Target, the BEN domain of vaccinia virus protein OPG067: EEDTLFIKQMVEQCVTSQELVEKVLKILFRDLFKSGEYKAYRYDDDVENGFIGLDTLKLNIVHDIVEPCMPVRRPVAKILCKEMVNKYFENPLHII

Starting antibody Fv: VH: EVQLVQSGAEVKKPGSSVKVSCKASGGTSKYHQDSWVRQAPGQGLEWMGVIIAEAGHIDYAQKFQGRVTITADESTSTAYMELSSLRSEDTAVYYCARYALLSDNGEVEYWGQGTLVTVSS VL: NFMLTQPHSVSESPGKTVTISCTRSSGDIGSNFVQWYQQRPGSAPTTVIYRNRHRASGVPDRFSGSIDSSSNSASLTISGLKTEDEADYYCQSLDRSVFTWVFGGGTKLTVL

Structure prediction before any mutation:
């Protein structure tokens, strides 16, 4: 699906795990960001606040790429990865 | 930026315990790692363990398993390392180090000034 | 469980380039990120390189880090050596199999 060499280069270029998550999300959810529809989405469904949960197959790919790069045990890495996804969807227009 | 200030030097007898504190100020990360590293006189760095208090996660180096206890008090932004059953070879400078897990500014560790613990009979 | 092996000491003249090696005894050096720390006498360590090759803030660009899979090692390279670079240098990586942070034995850099 994704080129192993491309992923390895992306991991090596990133200075933080947050940056890596953001790059992976820009690729996997490109159409949501282009259309502006990302504003309606978060990691989990949240009917009370009006958010639609992200595609779980794509989220699994995010986890598979990011978790091995984090210096924590897997349960903690999963929590942090979810937090990073939501952080980006809340404010994706980050000024460099 | 983060500043880590450790408790003062201690002189201990063999068989006793020591508890070193590490108070953090600054920083904006919700999740962080507080590690403990020691350095015997003239020797290299030796990792002892880590706590991620927000996640309830603690790991210890096998060498110290059963003798070391790492805790944190988030209300005072202070981590603690307690080493029991002290021996002369535990004489060392003990460092705390903090690493921000969700940082936009790079994943750089900040180190405390060190706490000398001397174990002598 | 793996060890990280560094030369005990290296020396070089001001203005020259030195490379400090960090060889992993088992498993792939590329499996986990390598960090490099500088420790001047009487001081706490400070980070110079993290995630294999990224410089910490305030570290001069004459410091660089690299990974070599064929020798299963990481390297810290310091070009344009200055007397202020005289320090002990430690590499570090995570042993994920036992979840232990491994330090190399340290290298004393002397600038003659």
């Amino acid at each position: 699906e994704e080129d192993t060499l491309f992923i390895k280069q992306m991991v090596e270029q990133c200075v933080t795990s947050q940056e890596l998550v953001e790059k992976v999300l820009k690729i996997l959810f490109r159409d949501l960001f282009k259309s502006g529809e990302y504003k309606a989405y978060r990691y989990d469904d949240d009917v009370e606040n009006g958010f639609i949960g992200l595609d779980t197959l794509k989220l699994n790919i995010v986890h598979d790429i990011v978790e091995p790069c984090m210096p924590v045990r897997r349960p903690v890495a999963k929590i942090l990865c979810k937090e990073m996804v939501n952080k980006y969807f809340e404010n994706p227009l980050h000024i460099i | 930026e983060v500043q880590l200030v450790q408790s003062g030097a201690e002189v201990k007898k063999p068989g006793s315990s020591v508890k070193v504190s590490c108070k953090a100020s600054g920083g904006t990360s919700k999740y962080h790692q507080d590690s403990w590293v020691r350095q015997a006189p003239g020797q290299g760095l030796e990792w002892m363990g880590v706590i991620i208090a927000e996640a309830g996660h603690i790991d210890y180096a096998q060498k110290f398993q059963g003798r070391v206890t790492i805790t944190a008090d988030e209300s005072t932004s202070t981590a603690y390392m307690e080493l029991s059953s002290l021996r002369s070879e535990d004489t060392a400078v003990y460092y705390c180090a903090r690493y921000a897990l969700l940082s936009d500014n790079g994943e750089v560790e900040y180190w405390g000034q060190g706490t000398l613990v001397t174990v002598s009979s | 469980n793996f060890m990280l092996t560094q030369p005990h000491s290296v020396s070089e003249s001001p203005g020259k380039t030195v490379t400090i090696s960090c060889t992993r005894s088992s498993g792939d050096i590329g499996s986990n990120f390598v960090q490099w720390y500088q420790q001047r006498p009487g001081s706490a360590p400070t980070t110079v390189i993290y995630r294999n090759r990224h410089r910490a803030s305030g570290v001069p660009d004459r410091f660089s880090g690299s990974i070599d899979s064929s020798s299963n090692s990481a390297s810290l390279t310091i070009s344009g050596l200055k007397t202020e670079d005289e320090a002990d240098y430690y590499c570090q990586s995570l042993d994920r199999s036992v979840f232990t942070w491994v330090f190399g034995g340290g290298t004393k850099l002397t600038v003659l």

The site ran from target Val11–Ser17 across the Met70–Arg73 loop to a helical face bearing Val76, Leu80, Glu83, Met84 and Lys87. The heavy chain covered that helix, the light chain covered most of the first segment, and both converged on target Pro71. Numbering is sequential along each chain. All structures and binding effects described here were predicted rather than measured, and may be mistaken.

The first candidate carried light-chain S31R, at a CDR-L1 serine with no stable target contact. It scored about level with the starting design, which remained the incumbent, or running best. The arginine found no partner either. Heavy-chain Lys30 lost its salt bridge to target Glu83, suggesting that this pair contributed little.

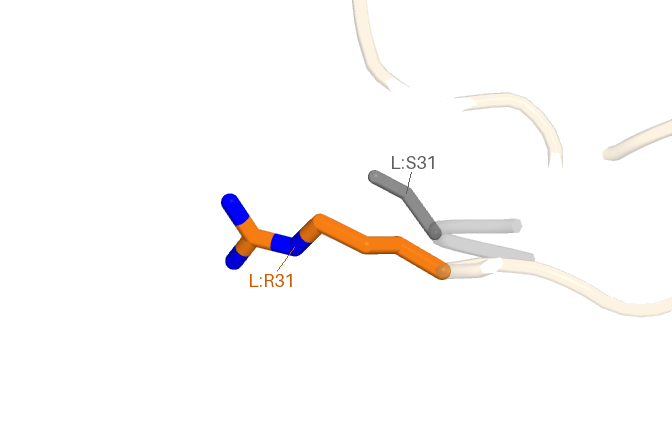
Light-chain S31R is shown with the old side chain gray and the new one orange; target residues, blue in other close-ups, are too distant to draw. The close-ups each come from a single predicted structure, whose polar contacts are dashed; the text counts only contacts that most of the models share.

Heavy-chain Y31M + light-chain F33I replaced two aromatics, the tyrosine lying against target Leu80 and Glu83 and the phenylalanine against Val11 and Cys69. The pair scored far below the incumbent and could not be placed reliably on the target. Losing either ring's broad surface may have been responsible.

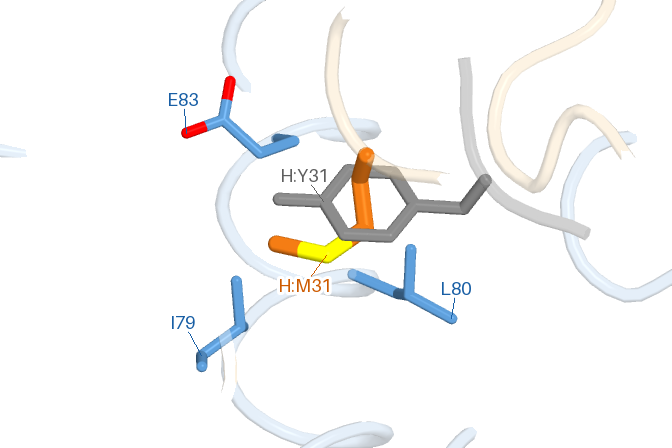
Heavy-chain Y31M is shown with target Ile79, Leu80 and Glu83.

In CDR-H3, heavy-chain D104P removed an aspartate that formed a salt bridge with target Lys87. The edit was predicted to impair binding. Proline met target Ile96, but other residues of the loop lost packing against target Pro71 and Thr16. Both the missing charge and a constrained backbone were plausible causes.

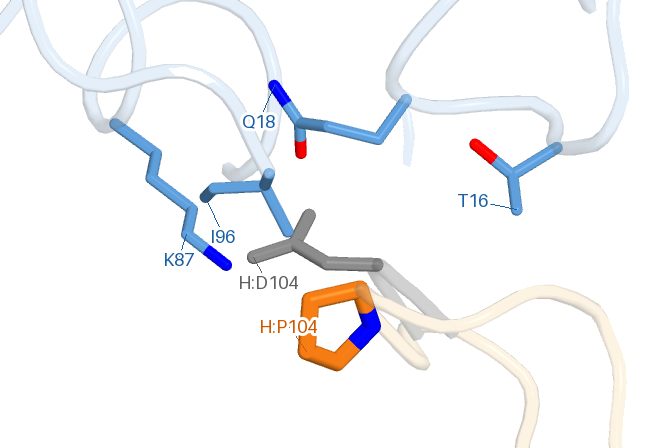
Heavy-chain D104P is shown with target Thr16, Gln18, Lys87 and Ile96.

The next candidate combined heavy-chain D59E+D104N with light-chain R51F+H54Y. The aspartates had paired with target Arg73 and Lys87, respectively, while the two CDR-L2 residues had hydrogen-bonded to the target backbone and packed against Val15. It scored far below the incumbent. Its binding mode was uncertain, and no single polar loss could be blamed.

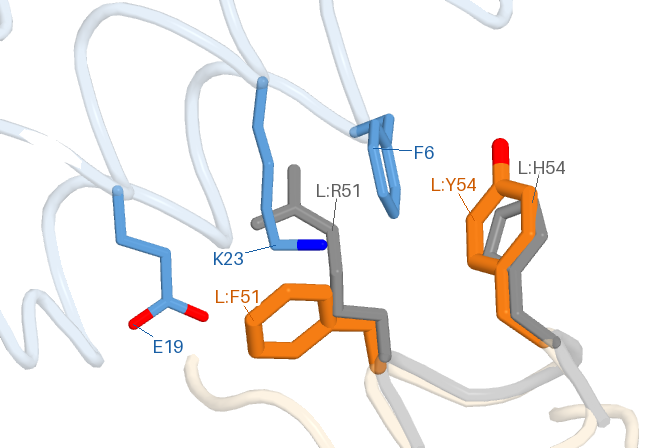
Light-chain R51F+H54Y is shown with target Phe6, Glu19 and Lys23, the old binder superimposed on the new pose.

Heavy-chain L102V + light-chain H54S shortened a leucine resting on target Leu80 and Met84 and a histidine bonded to the backbone of target Glu12 and Cys14. This was predicted to impair binding severely. No dependable complex emerged, perhaps because one or both smaller side chains fell short of their partners.

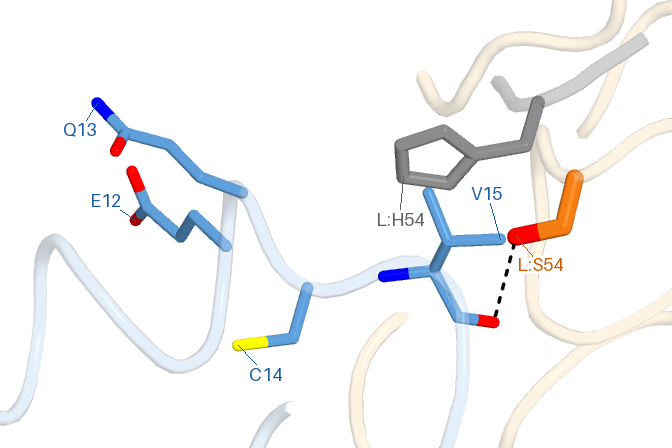
Light-chain H54S is shown with target Glu12, Gln13, Cys14 and Val15.

Heavy-chain D59Y changed only the CDR-H2 aspartate that lay against target Arg73 and formed a salt bridge with it. The candidate scored far below the incumbent, with no well-defined pose. A bulky, neutral ring was probably a poor substitute for a compact countercharge.

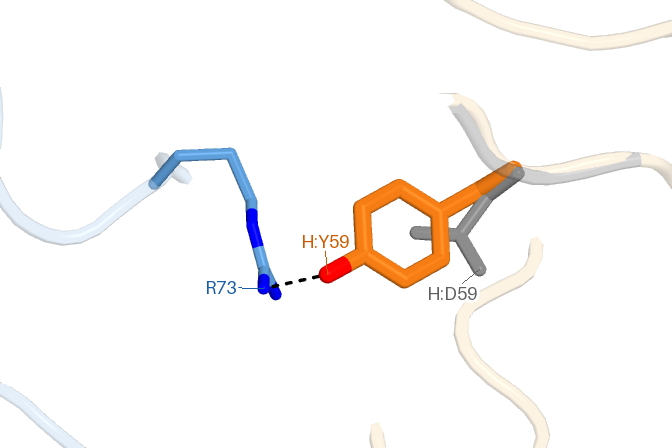
Heavy-chain D59Y is shown with target Arg73, the old binder superimposed on the new pose.

Light-chain F33M exchanged the ring covering target Val11 and Cys69 for a flexible side chain. A large impairment of binding was predicted. Methionine contacted target Pro71 instead, and heavy-chain Leu101 and Leu102 lost packing against target Pro71 and Leu80, respectively. The ring may have held the antibody in register by filling its hydrophobic patch.

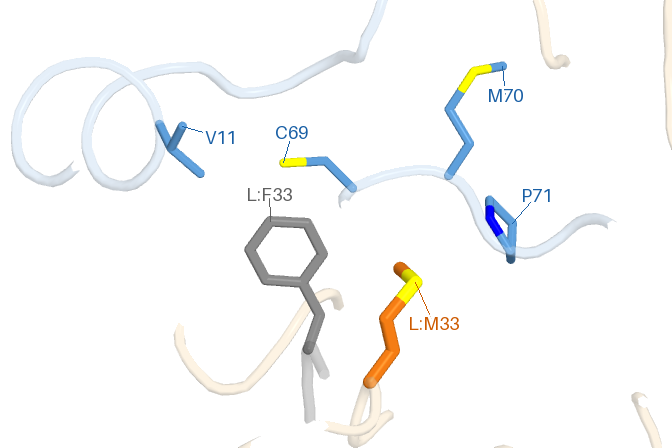
Light-chain F33M is shown with target Val11, Cys69, Met70 and Pro71.

Heavy-chain L101Y enlarged a leucine spanning target Pro71, Val72 and Leu80. It scored far below the incumbent. Tyrosine kept those partners and added target Met70, but heavy-chain Leu102 left target Leu80, and the salt bridges to target Glu83 and Lys87 disappeared. The extra bulk likely displaced its neighbors.

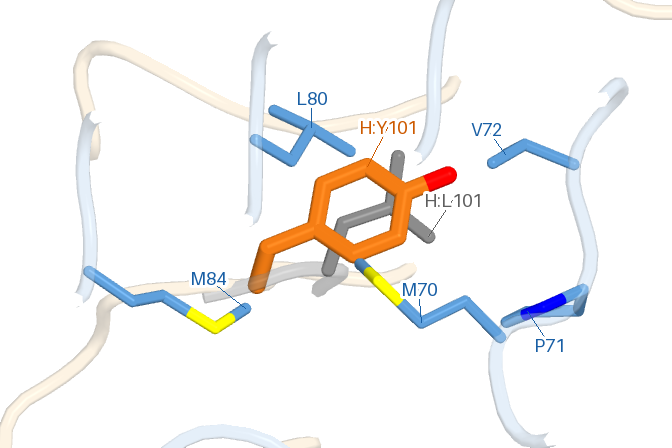
Heavy-chain L101Y is shown with target Met70, Pro71, Val72, Leu80 and Met84.

Heavy-chain L102Y+E107Y was joined with light-chain R51N+L94I. In that order, the original residues had engaged target Leu80 and Met84, Thr16 and Ser17, Cys14 through Thr16, and Pro71. The combination was predicted to impair binding greatly. Without a trustworthy pose, the cost could not be divided among these widely spread edits.

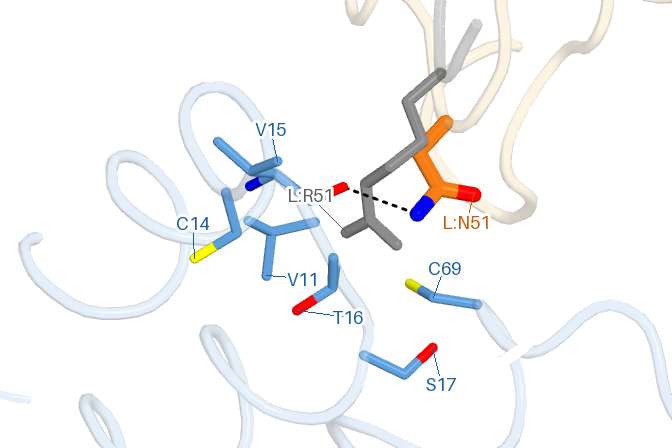
Light-chain R51N is shown with target Val11, Cys14, Val15, Thr16, Ser17 and Cys69.

Light-chain L94M altered a CDR-L3 leucine set against target Pro71. This candidate scored far below the incumbent. Methionine still reached the proline, but heavy-chain Leu101 lost target Pro71 and Val72, and light-chain Phe33 lost target Val11. Leucine's particular shape appeared to support the surrounding packing.

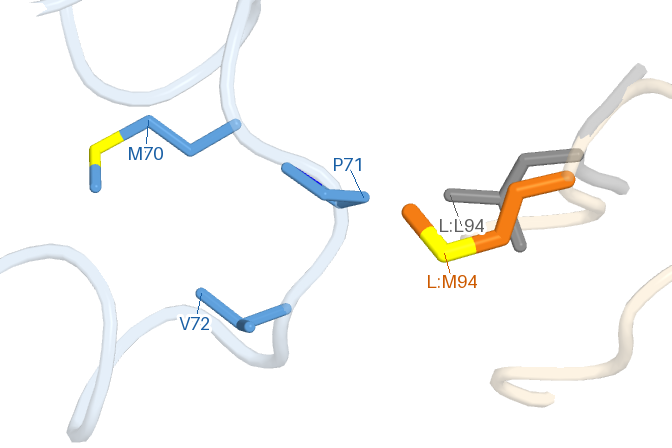
Light-chain L94M is shown with target Met70, Pro71 and Val72.

Light-chain R51N+H54V replaced two residues that each hydrogen-bonded to the backbone of target Cys14 and touched Val15. The edits were predicted to impair binding sharply, and the antibody's placement became uncertain. CDR-L2 had probably lost the reach and hydrogen-bond donors that suited this stretch of backbone.

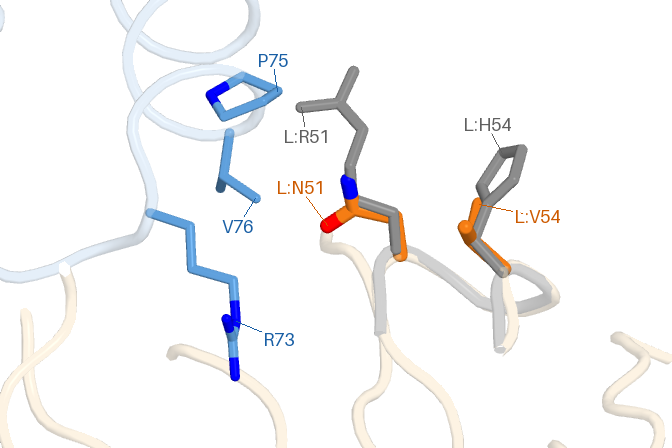
Light-chain R51N+H54V is shown with target Arg73, Pro75 and Val76, the old binder superimposed on the new pose.

Light-chain V98W put a large ring where valine had only grazed target Arg73. It scored below the incumbent. Tryptophan likewise only brushed the arginine, while contacts elsewhere were both gained and lost, leaving no clear explanation.

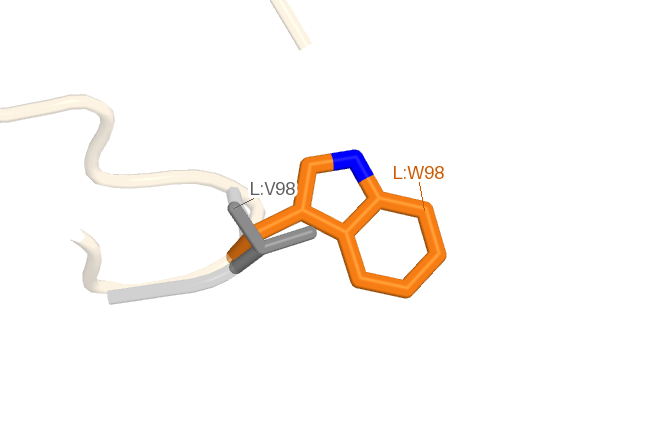
Light-chain V98W is shown with no target residue near enough to draw.

Light-chain H54V was then tested alone, removing the histidine that bonded to the backbone of target Glu12 and Cys14. It was predicted to impair binding. Valine preserved packing against target Val15 but could not supply the hydrogen bonds, the likely cost. The larger decline with light-chain R51N+H54V implied that Arg51 also contributed.

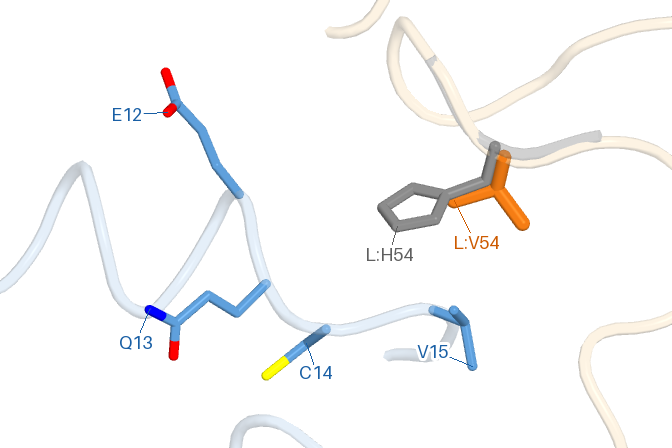
Light-chain H54V is shown with target Glu12, Gln13, Cys14 and Val15.

Heavy-chain Y31F + light-chain W101F trimmed the tyrosine on target Leu80 and Glu83 and the tryptophan on target Pro71. The candidate scored above the incumbent and replaced it. Both phenylalanines retained their predecessors' contacts. Smaller, less polar rings may have suited these largely nonpolar surfaces, although neither edit was tested separately.

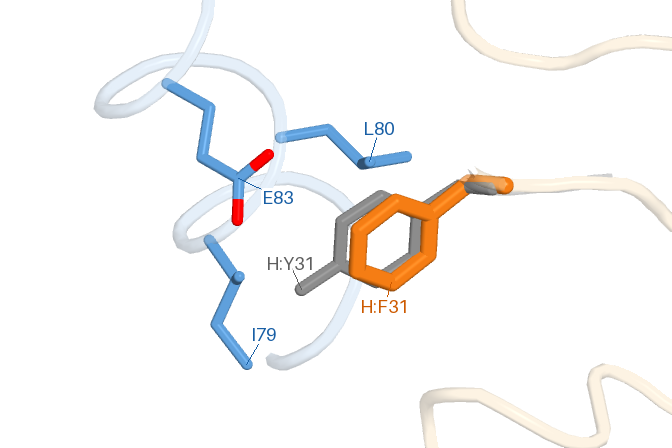
Heavy-chain Y31F is shown with target Ile79, Leu80 and Glu83.

On that background, heavy-chain L102I moved the branch point of the side chain touching target Leu80 and Met84. It was predicted to improve binding and was carried forward. Isoleucine kept both partners, and heavy-chain Ser103 gained a backbone hydrogen bond to target Thr16. A subtle repositioning of CDR-H3 may have outweighed the new proximity of heavy-chain Asp104 to the similarly charged target Glu22.

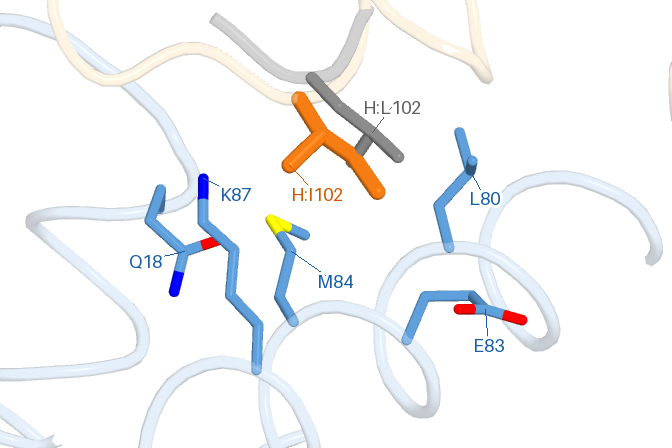
Heavy-chain L102I is shown with target Gln18, Leu80, Glu83, Met84 and Lys87.

Heavy-chain A55L+N105Y enlarged an alanine against target Val76 and an asparagine in marginal contact with target Thr16. Predicted binding was essentially unchanged, so the incumbent stayed. Leucine skimmed target Val76, Ile79 and Leu80, and tyrosine scarcely reached target Thr16; the added bulk apparently made little useful contact.

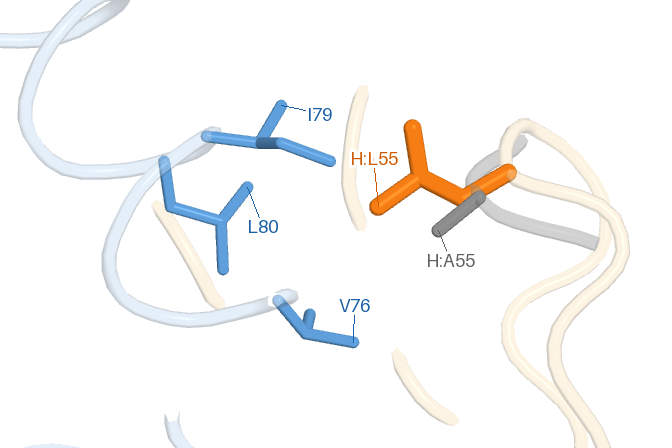
Heavy-chain A55L is shown with target Val76, Ile79 and Leu80.

Heavy-chain N105Y + light-chain S31R revisited the asparagine near target Thr16 and the serine that lacked a partner. The pair scored below the incumbent. Tyrosine grazed target His94, arginine remained unengaged, and heavy-chain Glu107 lost its packing on target Thr16 and hydrogen bonds to Ser17. That indirect loss was a likely cause, though it could not be assigned to either edit.

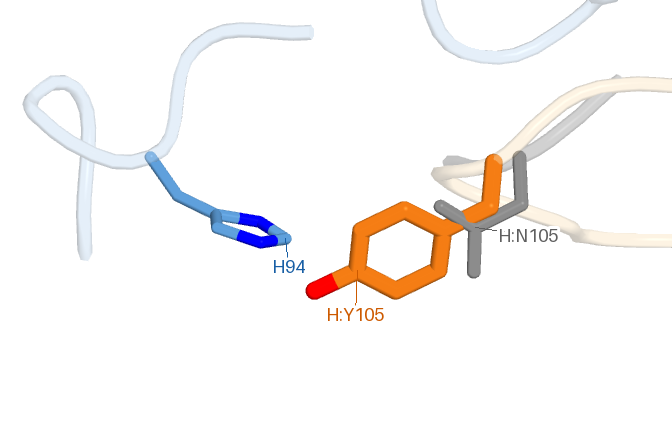
Heavy-chain N105Y is shown with target His94.

Heavy-chain T28S+A55L+Y99R was combined with light-chain T100S. Neither threonine had a persistent target contact, whereas the alanine touched target Val76 and the tyrosine Pro71. The candidate scored above the incumbent, and all four edits were kept. Arginine still packed against target Pro71, leucine lightly met Val76 and Leu80, and the serines stayed unengaged. Heavy-chain Ile52 lost target Val72, and light-chain Arg96 drew near target Arg74. These contacts did not explain the gain.

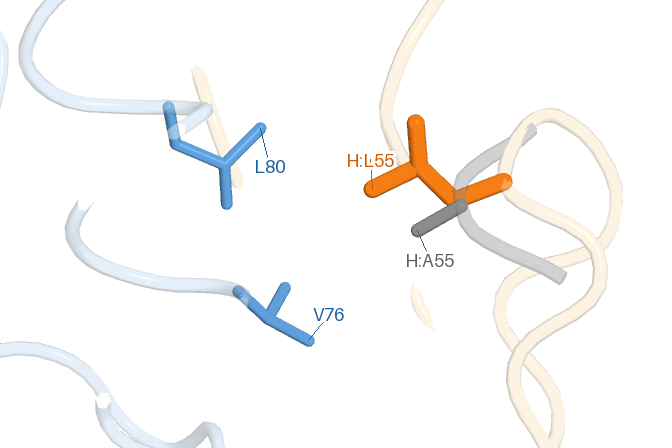
Heavy-chain A55L is shown with target Val76 and Leu80.

Light-chain R96F removed an arginine that hydrogen-bonded to the backbone of target Pro68, Met70 and Val72 but sat near the positive charge of target Arg74. It scored on a par with the incumbent and was not adopted. Phenylalanine made only glancing contact with the former hydrogen-bond partners. Relief of charge repulsion may have offset the lost bonds.

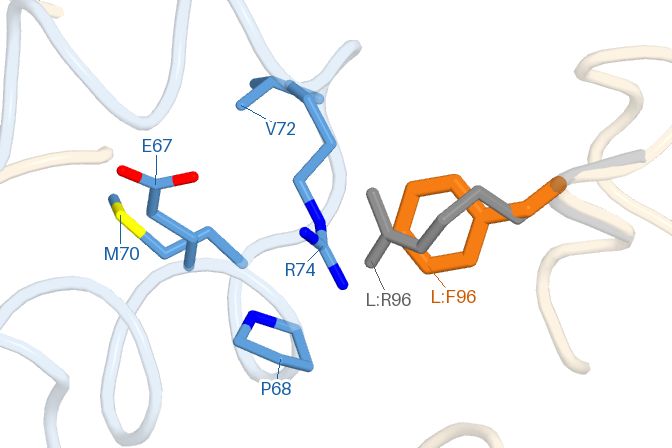
Light-chain R96F is shown with target Glu67, Pro68, Met70, Val72 and Arg74.

The best design overall carried heavy-chain T28S+Y31F+A55L+Y99R+L102I and light-chain T100S+W101F. It scored far above the starting design, and its interface was modelled with confidence.

Final sequence: VH: EVQLVQSGAEVKKPGSSVKVSCKASGGSSKFHQDSWVRQAPGQGLEWMGVIIAELGHIDYAQKFQGRVTITADESTSTAYMELSSLRSEDTAVYYCARRALISDNGEVEYWGQGTLVTVSS VL: NFMLTQPHSVSESPGKTVTISCTRSSGDIGSNFVQWYQQRPGSAPTTVIYRNRHRASGVPDRFSGSIDSSSNSASLTISGLKTEDEADYYCQSLDRSVFSFVFGGGTKLTVL

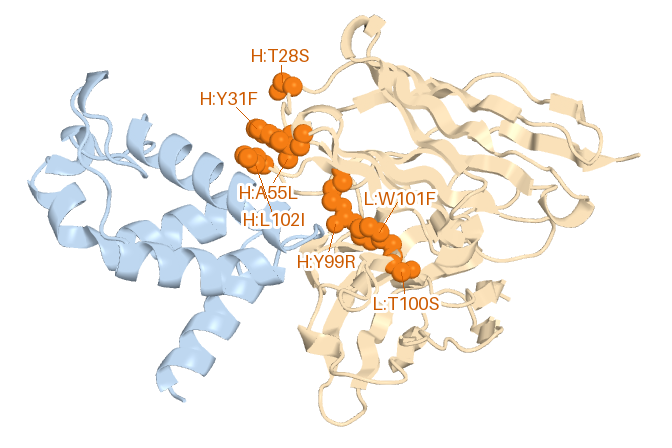
The whole final complex is shown with the target pale blue, the binder pale orange and the side chains that differ from the start as orange spheres.

Taken together, the predictions favored a closely fitted, mostly hydrophobic cluster around target Pro71, including heavy-chain Leu101 and light-chain Leu94, Phe99 and Phe101. Beside it, they favored an aromatic ring at light-chain position 33 over target Val11 and Cys69, and isoleucine at heavy-chain position 102 over target Leu80 and Met84, with heavy-chain Phe31 on the same helix. The preferred polar groups were acids at heavy-chain positions 59, 104 and 107, facing target Arg73, Lys87 and Ser17, and hydrogen-bond donors at light-chain positions 51 and 54, facing the target backbone from Glu12 to Cys14. The evidence for heavy-chain Glu107 and light-chain Arg51 was indirect.

The predictions disfavored removing those polar partners, placing methionine at light-chain position 33 or 94, and adding a large ring at heavy-chain position 101 or light-chain position 98. Keeping or adding a local contact was not enough when the surrounding packing was lost.